# Reading an interface: a minibinder against a fibronectin type-III protein

The surface the binder covered was built mostly from β-strands, with loops around them and a little helix alongside. It offered nonpolar and aromatic side chains, some polar and acidic groups, and exposed backbone. It belonged to a fibronectin type-III domain-containing protein from Dictyobacter.

The target sequence, possibly a single domain: MVTSSHNEPGAGHNATLAGLRAKIYTTPTVHHNGVEGWTTYWQLSWEPIPAASRYLVYYATAEGVSATPHPTSEPQWRLSIATGIGSCETDRIEQEDYLLAAQLQVIIAAQFADGSLGTPSAPIAVGMILT

The starting binder, 71 residues long: QRRKLSKEEMKDILREFIEENRAQMEAVYKEAKSPLSYEEYINRVIDRAVDPQYERIPIFTLPYLIFLARQ

Computed backbone of the complex, before any changes:
């Protein structure tokens, strides 16, 4: 039957993520083995693309882009980048430690209902803060 | 307060953390072109990460685990 897509021409095929932000935060957690600890997350967020059915996050390295992306239905995605035990610590991982591993990047693309992808984002170094 | 964890408890936490990051760790594994299986490769990373040089409960970071994986 006819869908009501008459007001959304060209949706998605050239869409690029906008408003990309990245932050780091730490929250207390209980590990699966019952040990109390904490996890530090690197979280990306972006402005939703209305026609997107989901977003695909690809890891990128010097060898190429990962074949298997991590999907998310929300216009955000987070990665646990550090964990520990006990109370939430204020010891910060030095920026240099993140730069040592900075060869790891992510690329994000919207995926639409027909399976097509929007324009991939620029590579984003894991752990980088974007305001 | 922190308590001493056994190596087994630390390894369990690391396995959980690495599983949360499986796609990235698999990408690192494929780059290495290792003759080991993925599980064997990751077990060696875990063994390095729980080295006794960390006399207090360690802080595990994804960049550090990737660094160990590439050694």
């Amino acid at each position: 039957m006819v869908t009501s897509s008459h007001n959304e021409p060209g949706a998605g095929h050239n869409a690029t993520l906008a408003g990309l932000r990245a932050k780091i935060y730490t929250t207390p957690t209980v590990h699966h083995n019952g040990v109390e600890g904490w996890t530090t997350y690197w979280q990306l967020s972006w402005e939703p693309i209305p026609a997107a059915s989901r977003y695909l996050v690809y890891y990128a390295t010097a060898e190429g882009v990962s074949a298997t992306p991590h999907p998310t239905s929300e216009p955000q995605w987070r990665l646990s980048i550090a964990t520990g035990i006990g109370s939430c610590e204020t010891d910060r991982i030095e920026q240099e430690d993140y730069l040592l591993a900075a060869q790891l990047q992510v690329i994000i693309a919207a995926q639409f209902a027909d399976g097509s992808l929007g324009t991939p984002s620029a590579p984003i170094a894991v752990g980088m803060i974007l305001t | 307060q922190r308590r001493k964890l056994s190596k087994e408890e630390m390894k369990d936490i690391l396995r959980e953390f690495i599983e949360e990051n499986r796609a990235q760790m698999e990408a690192v594994y494929k780059e290495a072109k290792s003759p080991l299986s993925y599980e064997e490769y990751i077990n060696r990373v875990i063994d390095r990460a729980v080295d006794p040089q960390y006399e207090r409960i360690p802080i595990f970071t994804l960049p550090y685990l990737i660094f160990l994986a590439r050694q």

Every structure and every verdict on binding here was computed, and none was measured.

At the start, the binder's first helix laid Ile13 against target His31, Val35 and Ile85, and Phe17 across the target strand from Ser80 to Thr83. Binder Phe60 and Leu62 formed backbone hydrogen bonds with that same strand. A script chose the edits and applied each set to the baseline, meaning the best design so far.

## 1. Glu9→Arg/Asn21→Leu

With Glu9→Arg/Asn21→Leu, predicted binding stayed about the same. Binder position 9 kept its backbone hydrogen bond to target Asn33 despite the reversed charge. Further along the first helix, Leu21 gave up asparagine's hydrogen bonds to target Ser80 and leaned on target Leu79, perhaps an even trade. The starting design remained the baseline.

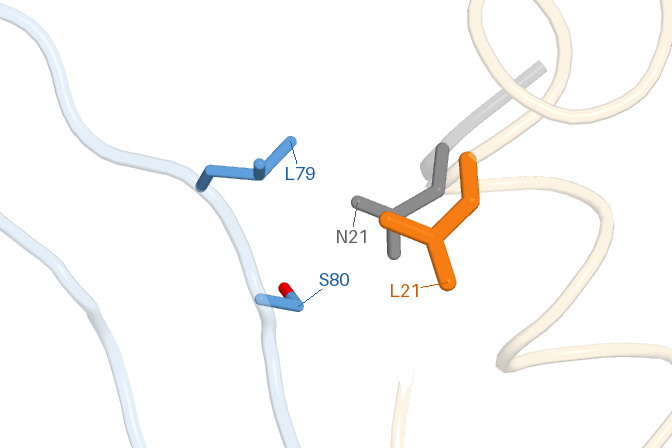
Asn21→Leu, with the old side chain gray, the new one orange, and target Leu79 and Ser80 blue. Only one of the repeated predictions is pictured each time, with dashes for its possible hydrogen bonds; only those that persist from model to model count as bonds in the text.

## 2. Arg2→Lys/Ile13→Leu

Arg2→Lys/Ile13→Leu came out behind in the prediction and was dropped. Binder Arg2, in the opening loop, had only grazed target Ile85 and Gly86, while binder Ile13 had been seated against the target. The variant could not be placed with confidence, so its contacts could not show which of these chemically modest edits mattered.

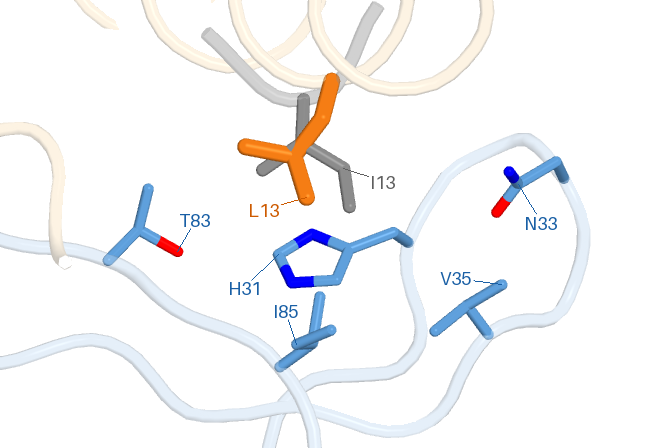
Ile13→Leu near target His31, Val35 and Ile85.

## 3. Phe17→Tyr/Leu62→Glu

Predicted binding was far weaker with Phe17→Tyr/Leu62→Glu, and the baseline stood. No reliable pose emerged. One edit added a hydroxyl to the ring lying across the target strand; the other put a charge in the binder's third helix, where leucine had touched target Ile81. Burying polar groups costs them their contact with water, so either edit could have been responsible.

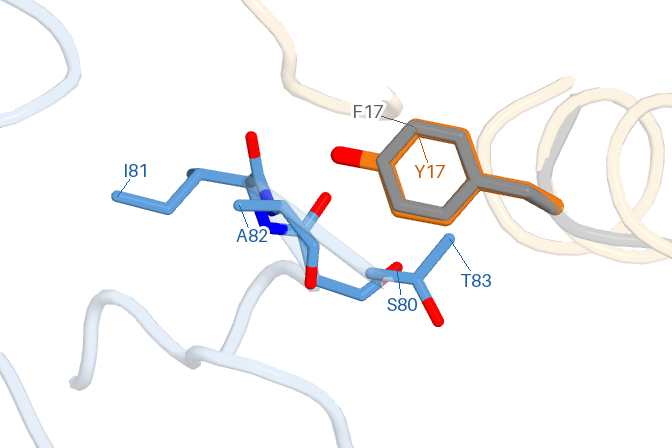
Phe17→Tyr, with the variant laid onto the baseline's pose, beside target Ser80 through Thr83.

## 4. Glu9→Lys/Ile13→Thr

Glu9→Lys/Ile13→Thr made a far poorer predicted binder and was discarded. Its placement was uncertain, leaving only the old contacts to reason from. Binder position 9 had already tolerated a positive charge, which pointed suspicion at Thr13. Threonine branches like isoleucine, but would have offered less nonpolar surface to target His31, Val35 and Ile85.

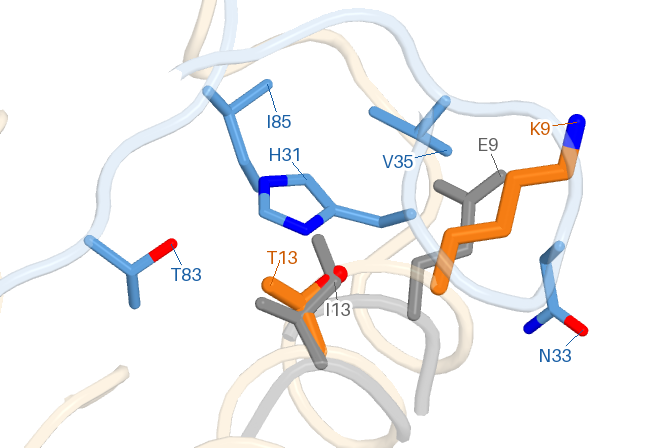
Glu9→Lys/Ile13→Thr near target His31, Asn33, Val35 and Ile85.

## 5. Glu16→Asp/Arg70→Lys

The prediction for Glu16→Asp/Arg70→Lys was roughly level with the baseline, which stayed. In the binder's first helix, the shorter Asp16 no longer packed against target His31 but still touched and hydrogen-bonded to target His32. Near the binder's end, Lys70 lost arginine's faint contact with target Gln103. Neither loss seemed important.

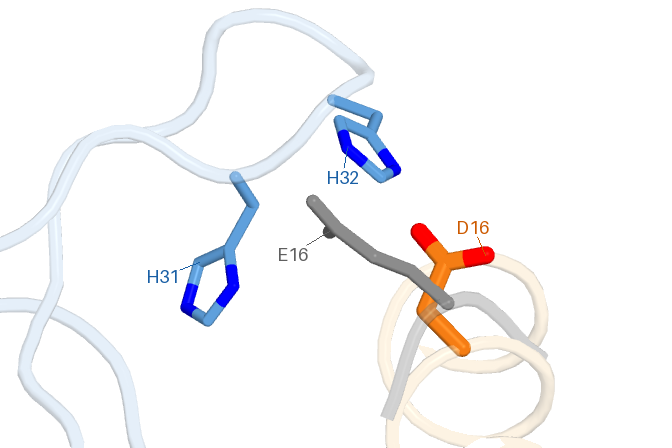
Glu16→Asp beside target His31 and His32.

## 6. Leu14→Ala/Ala27→Phe

Leu14→Ala/Ala27→Phe was predicted to boost binding, and both edits entered the baseline. Binder position 14 had no consistent target contact before or after. Ala27 had none either, but phenylalanine reached from the first helix to target loop residues Thr61, Gly64, Val65 and Ser66. Binder Gln24 also gained a hydrogen bond to target Tyr59. A broad ring covering unused surface was the likely explanation, although the edits were not tested separately.

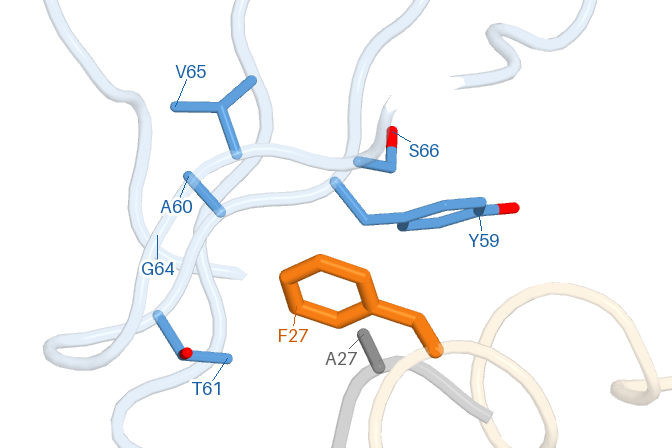
Ala27→Phe with target Tyr59, Thr61, Gly64, Val65 and Ser66.

## 7. Asn21→Pro

Asn21→Pro left predicted binding essentially unchanged and was not kept. Proline lost the hydrogen bonds to target Ser80 and only brushed target Leu79. Since it also tends to disturb helices, a penalty would have been unsurprising. The result suggested that those hydrogen bonds contributed little overall.

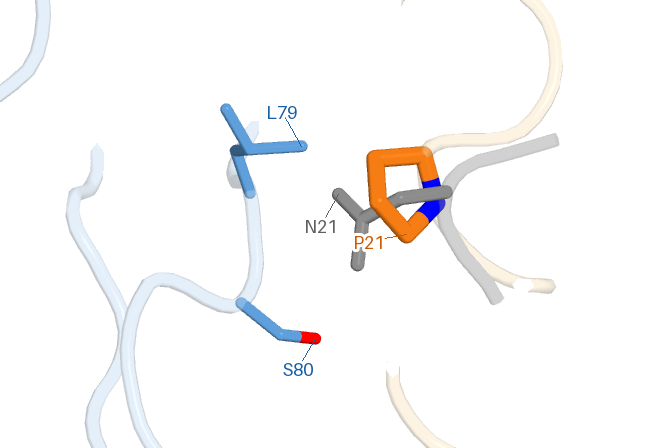
Asn21→Pro beside target Leu79 and Ser80.

## 8. Phe17→Ile/Glu31→Asp

Phe17→Ile/Glu31→Asp was predicted to diminish binding, so the baseline held. Binder Ile17 still touched target Ile81 through Thr83 but no longer reached target Ser80, and binder Asp31 lost glutamate's contact with target Glu63. Binder Phe27 also lost part of its loop contact. Isoleucine may have supported the helix less well than a flat ring, though the two edits could not be disentangled.

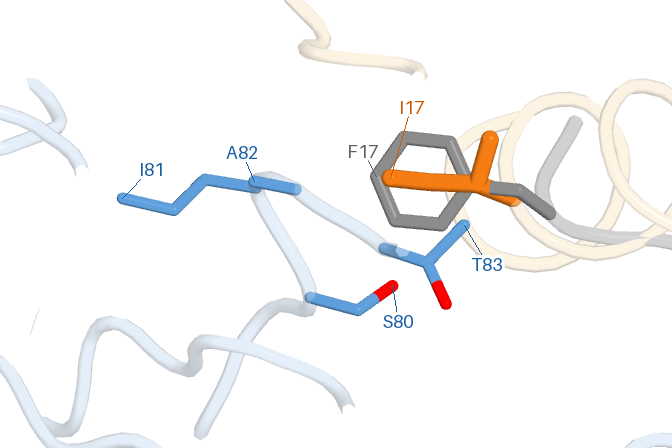
Phe17→Ile with target Ser80, Ile81, Ala82 and Thr83.

## 9. Ile59→Arg

Ile59→Arg came out ahead in the prediction and became the baseline. On the binder's short strand, isoleucine had touched target Trp38, Gly84 and Asp91. Arginine kept the tryptophan contact and formed a salt bridge with target Asp97. This lone edit earned the credit, probably because arginine can lie along an aromatic ring while delivering a positive charge to a nearby acid.

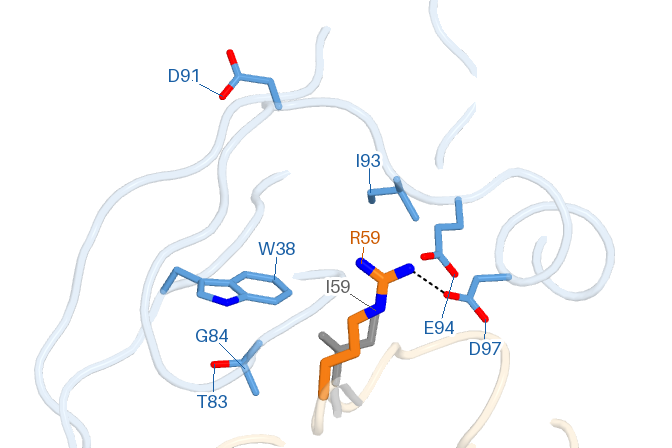
Ile59→Arg among target Trp38, Gly84, Asp91, Glu94 and Asp97.

## 10. Gln24→Glu/Glu31→Gln

Predicted binding was stronger with Gln24→Glu/Glu31→Gln, and both edits were carried forward. Together they moved a negative charge along the first helix. Binder Glu31 had sat close to the like-charged target Glu63; neutral Gln31 instead hydrogen-bonded to target Thr61, and binder Arg70 now formed a salt bridge with target Glu63.

Binder Glu24 kept glutamine's packing against target Tyr59, Leu79 and Leu104, and restored a hydrogen bond to that tyrosine, lost in the previous variant. Relieved repulsion and new polar contacts may both have helped.

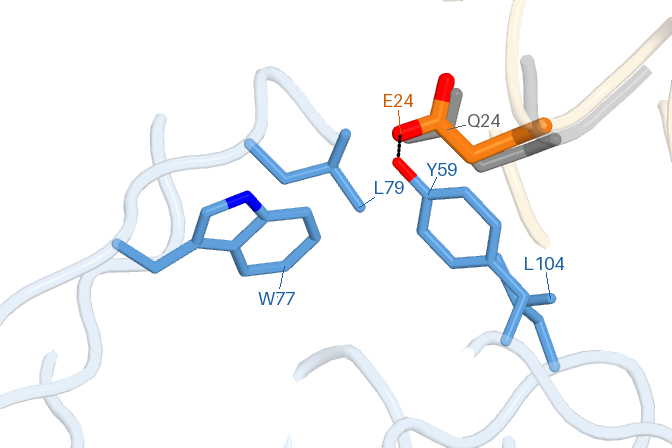
Gln24→Glu with target Tyr59, Trp77, Leu79 and Leu104.

## 11. Phe27→Glu/Arg59→Pro

Phe27→Glu/Arg59→Pro gave a poorer predicted binder and was set aside. Binder Phe27 had by now spread over target Tyr59, Ala60, Thr61, Val65, Ser66 and Leu104; glutamate touched only the serine. Binder Pro59 still met target Trp38 but could not form the salt bridge, and neighboring binder Pro58 lost its backbone hydrogen bond to target Ile85. Either site could have explained the decline.

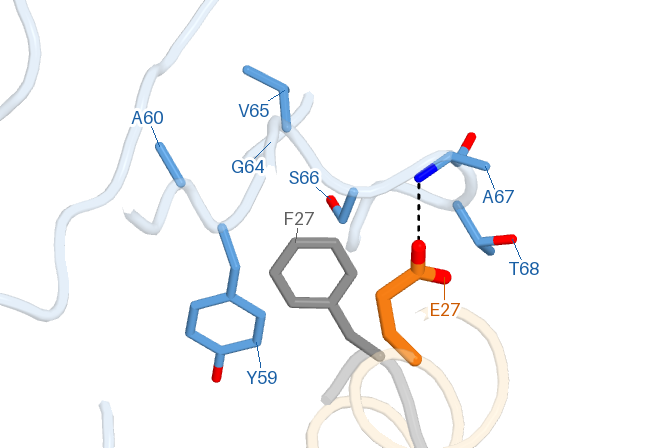
Phe27→Glu near target Tyr59, Ala60, Val65 and Ser66.

## 12. Arg3→Tyr

Arg3→Tyr made no clear difference to predicted binding, and the baseline stayed. Neither side chain in this binder loop consistently reached the target. Binder Leu5 and Ile13 lost contact with target Val35, and binder Glu9 lost its bond to target Asn33, suggesting that these peripheral contacts were dispensable.

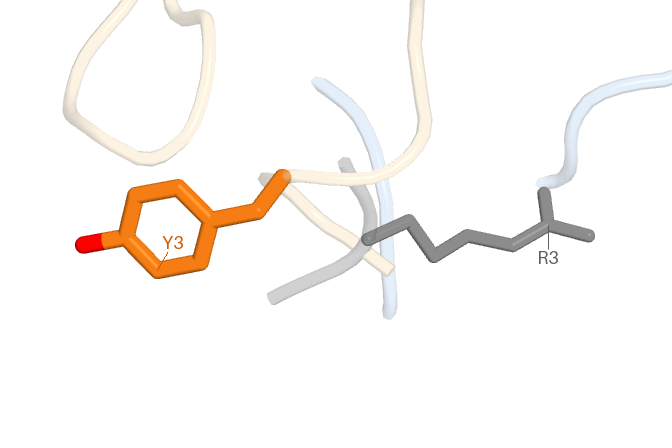
Arg3→Tyr, with the old binder laid onto the new pose and no target residue close enough to draw.

## 13. Phe67→Leu

Phe67→Leu came out about even in the prediction and was not adopted. In the binder's third helix, phenylalanine had made no lasting target contact, whereas leucine rested against target Leu100. An added nonpolar contact was evidently no guarantee of progress.

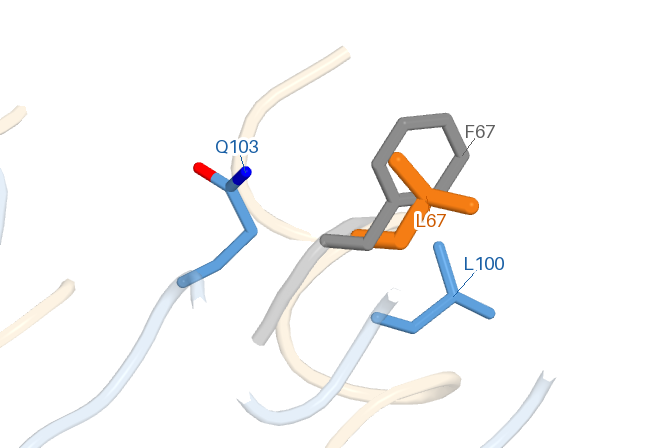
Phe67→Leu beside target Leu100 and Gln103.

## 14. Phe17→Tyr/Glu24→Lys

Phe17→Tyr/Glu24→Lys fell far behind in the prediction and was rejected. Binder Tyr17 gained hydrogen bonds to the backbone of target Ser80, Ile81 and Ala82, but stopped packing against that isoleucine. Binder Lys24 still bonded to target Tyr59 but lost target Leu79, and binder Glu16 lost a hydrogen bond to target His31.

The new bonds may not have repaid the cost of accommodating a hydroxyl. That reading fitted variant 3 as well, although the charge reversal here could also have hurt.

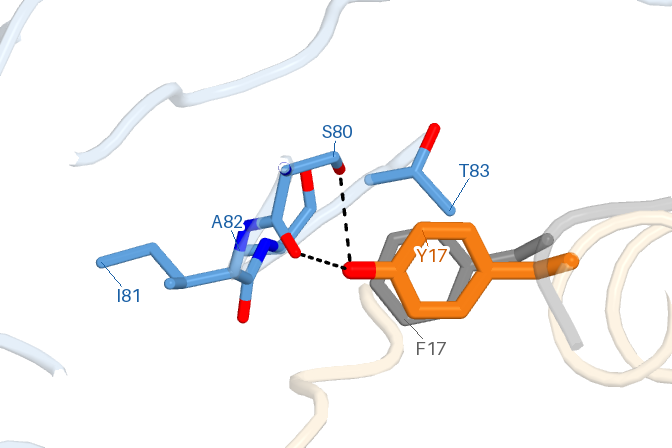
Phe17→Tyr with target Ser80, Ile81, Ala82 and Thr83.

## 15. Ile13→Lys/Arg59→Tyr

Ile13→Lys/Arg59→Tyr was predicted to diminish binding sharply, and neither edit was kept. Binder Ile13 had rested on target His31 and Val35; lysine hydrogen-bonded to target His31 and Thr83, but brought a charge against the nonpolar target Ile85. Binder Tyr59 retained contact with target Trp38 without the salt bridge to target Asp97. Plausibly, positive charge had left a site that suited it and entered one that did not.

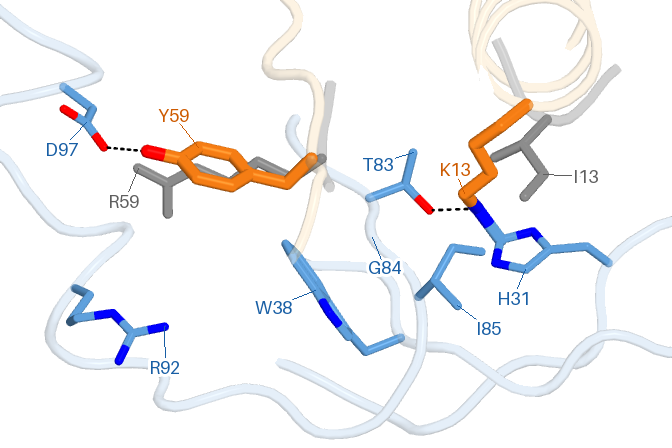
Ile13→Lys/Arg59→Tyr with target His31, Trp38, Thr83, Ile85 and Asp97.

## 16. Ile13→Thr/Phe60→Met

With Ile13→Thr/Phe60→Met, predicted binding was much weaker, leaving the baseline in place. Binder Thr13 touched target Ile85 instead of target His31 and Val35. On the binder's strand, Met60 kept the backbone hydrogen bond with target Thr83 but lost the ring's packing against it. As in variant 4, threonine may have been too small and polar, though it was never tested alone.

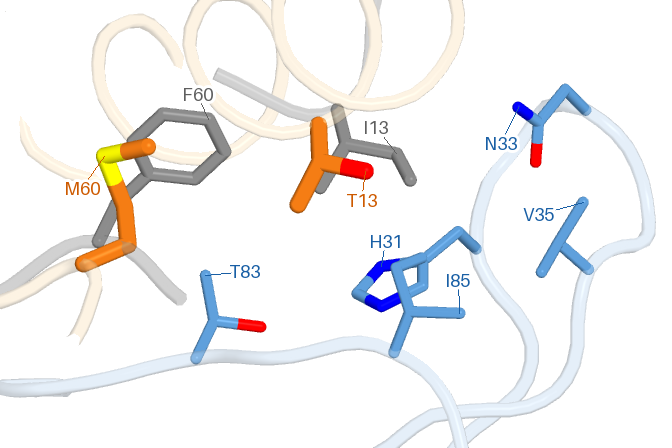
Ile13→Thr/Phe60→Met near target His31, Val35, Thr83 and Ile85.

## 17. Arg3→Leu/Asp12→Ser

Arg3→Leu/Asp12→Ser was a comparable predicted binder and did not replace the baseline. Binder Leu3 just reached target Ile85, while binder position 12 only skimmed target Asn33 before and after. Both sat at the fringe, where removing their charges apparently mattered little.

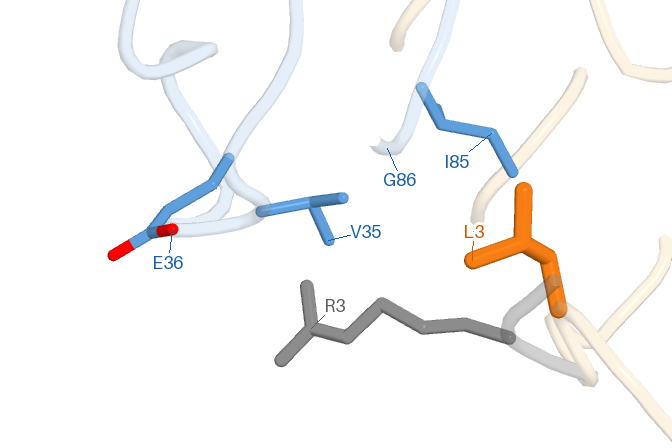
Arg3→Leu near target Val35, Glu36, Ile85 and Gly86.

## 18. Ile13→Leu/Pro63→Phe

Predicted binding held about steady with Ile13→Leu/Pro63→Phe, and the baseline was retained. Binder Leu13 kept target His31 but lost target Val35. In the third helix, where proline had made only glancing contacts, Phe63 pressed against target Ile81, Leu100, Ala101 and Val126. Given variant 2, the ring may have offset a cost from leucine, but both edits could also have been nearly neutral.

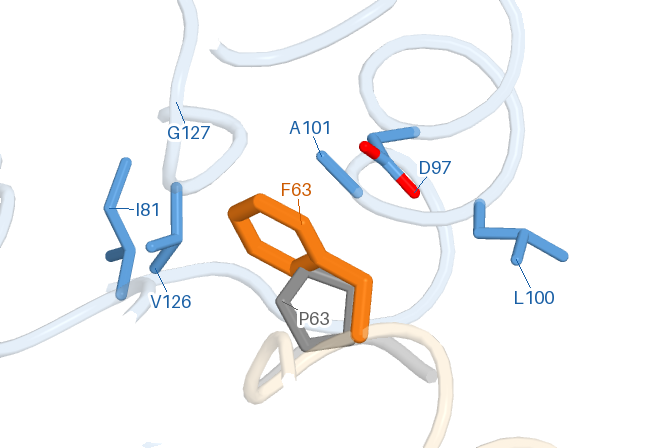
Pro63→Phe among target Ile81, Leu100, Ala101 and Val126.

## 19. Asn21→Phe

Asn21→Phe weakened predicted binding and was dropped. The ring gave up asparagine's hydrogen bonds and scarcely met target Ser80, while binder Glu24 lost contact with target Leu104. Leucine and proline had shed the same bonds without evident harm, so poorly accommodated bulk seemed the likelier cause.

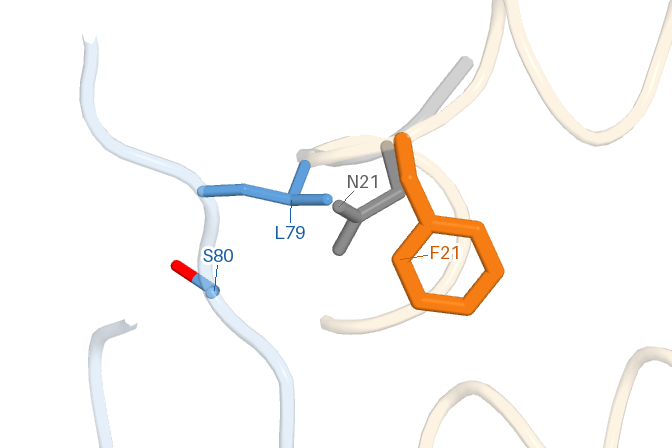
Asn21→Phe beside target Leu79 and Ser80.

## What this target wanted

The best design was variant 10, a far better predicted binder than the start, with a confidently modelled interface. It carried Leu14→Ala/Gln24→Glu/Ala27→Phe/Glu31→Gln/Ile59→Arg.

Its sequence: QRRKLSKEEMKDIAREFIEENRAEMEFVYKQAKSPLSYEEYINRVIDRAVDPQYERIPRFTLPYLIFLARQ

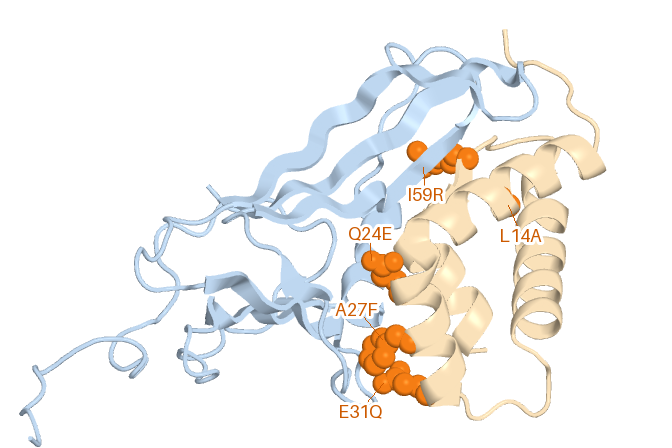
The whole final complex, with the target pale blue, the binder pale orange, and side chains that differ from the start as orange spheres.

The predictions favored a nonpolar face on the binder's first helix: isoleucine at 13 against target His31, phenylalanine at 17 across target Ser80 to Thr83, and phenylalanine at 27 over the target loop around Thr61 and Val65. Alongside it, binder Pro58, Phe60 and Leu62 paired with the target's backbone while packing against the same strand.

Around that core, they favored matched polar groups: arginine at binder position 59 for target Trp38 and Asp97, glutamate at 24 for target Tyr59, and neutral glutamine at 31, with binder Arg70 meeting target Glu63. Binder positions 3, 12, 16 and 67 tolerated the edits tried.

The predictions disfavored variants with polar replacements at binder positions 13, 17, 27 or 62, isoleucine at 17, lysine at 24, methionine at 60, or a bulky ring at 21, and those that gave up Arg59. Most of these lessons came from paired edits and remained inferences. Overall, the better predicted binders preserved the nonpolar core, extended its cover, and placed charges where the target could complement them.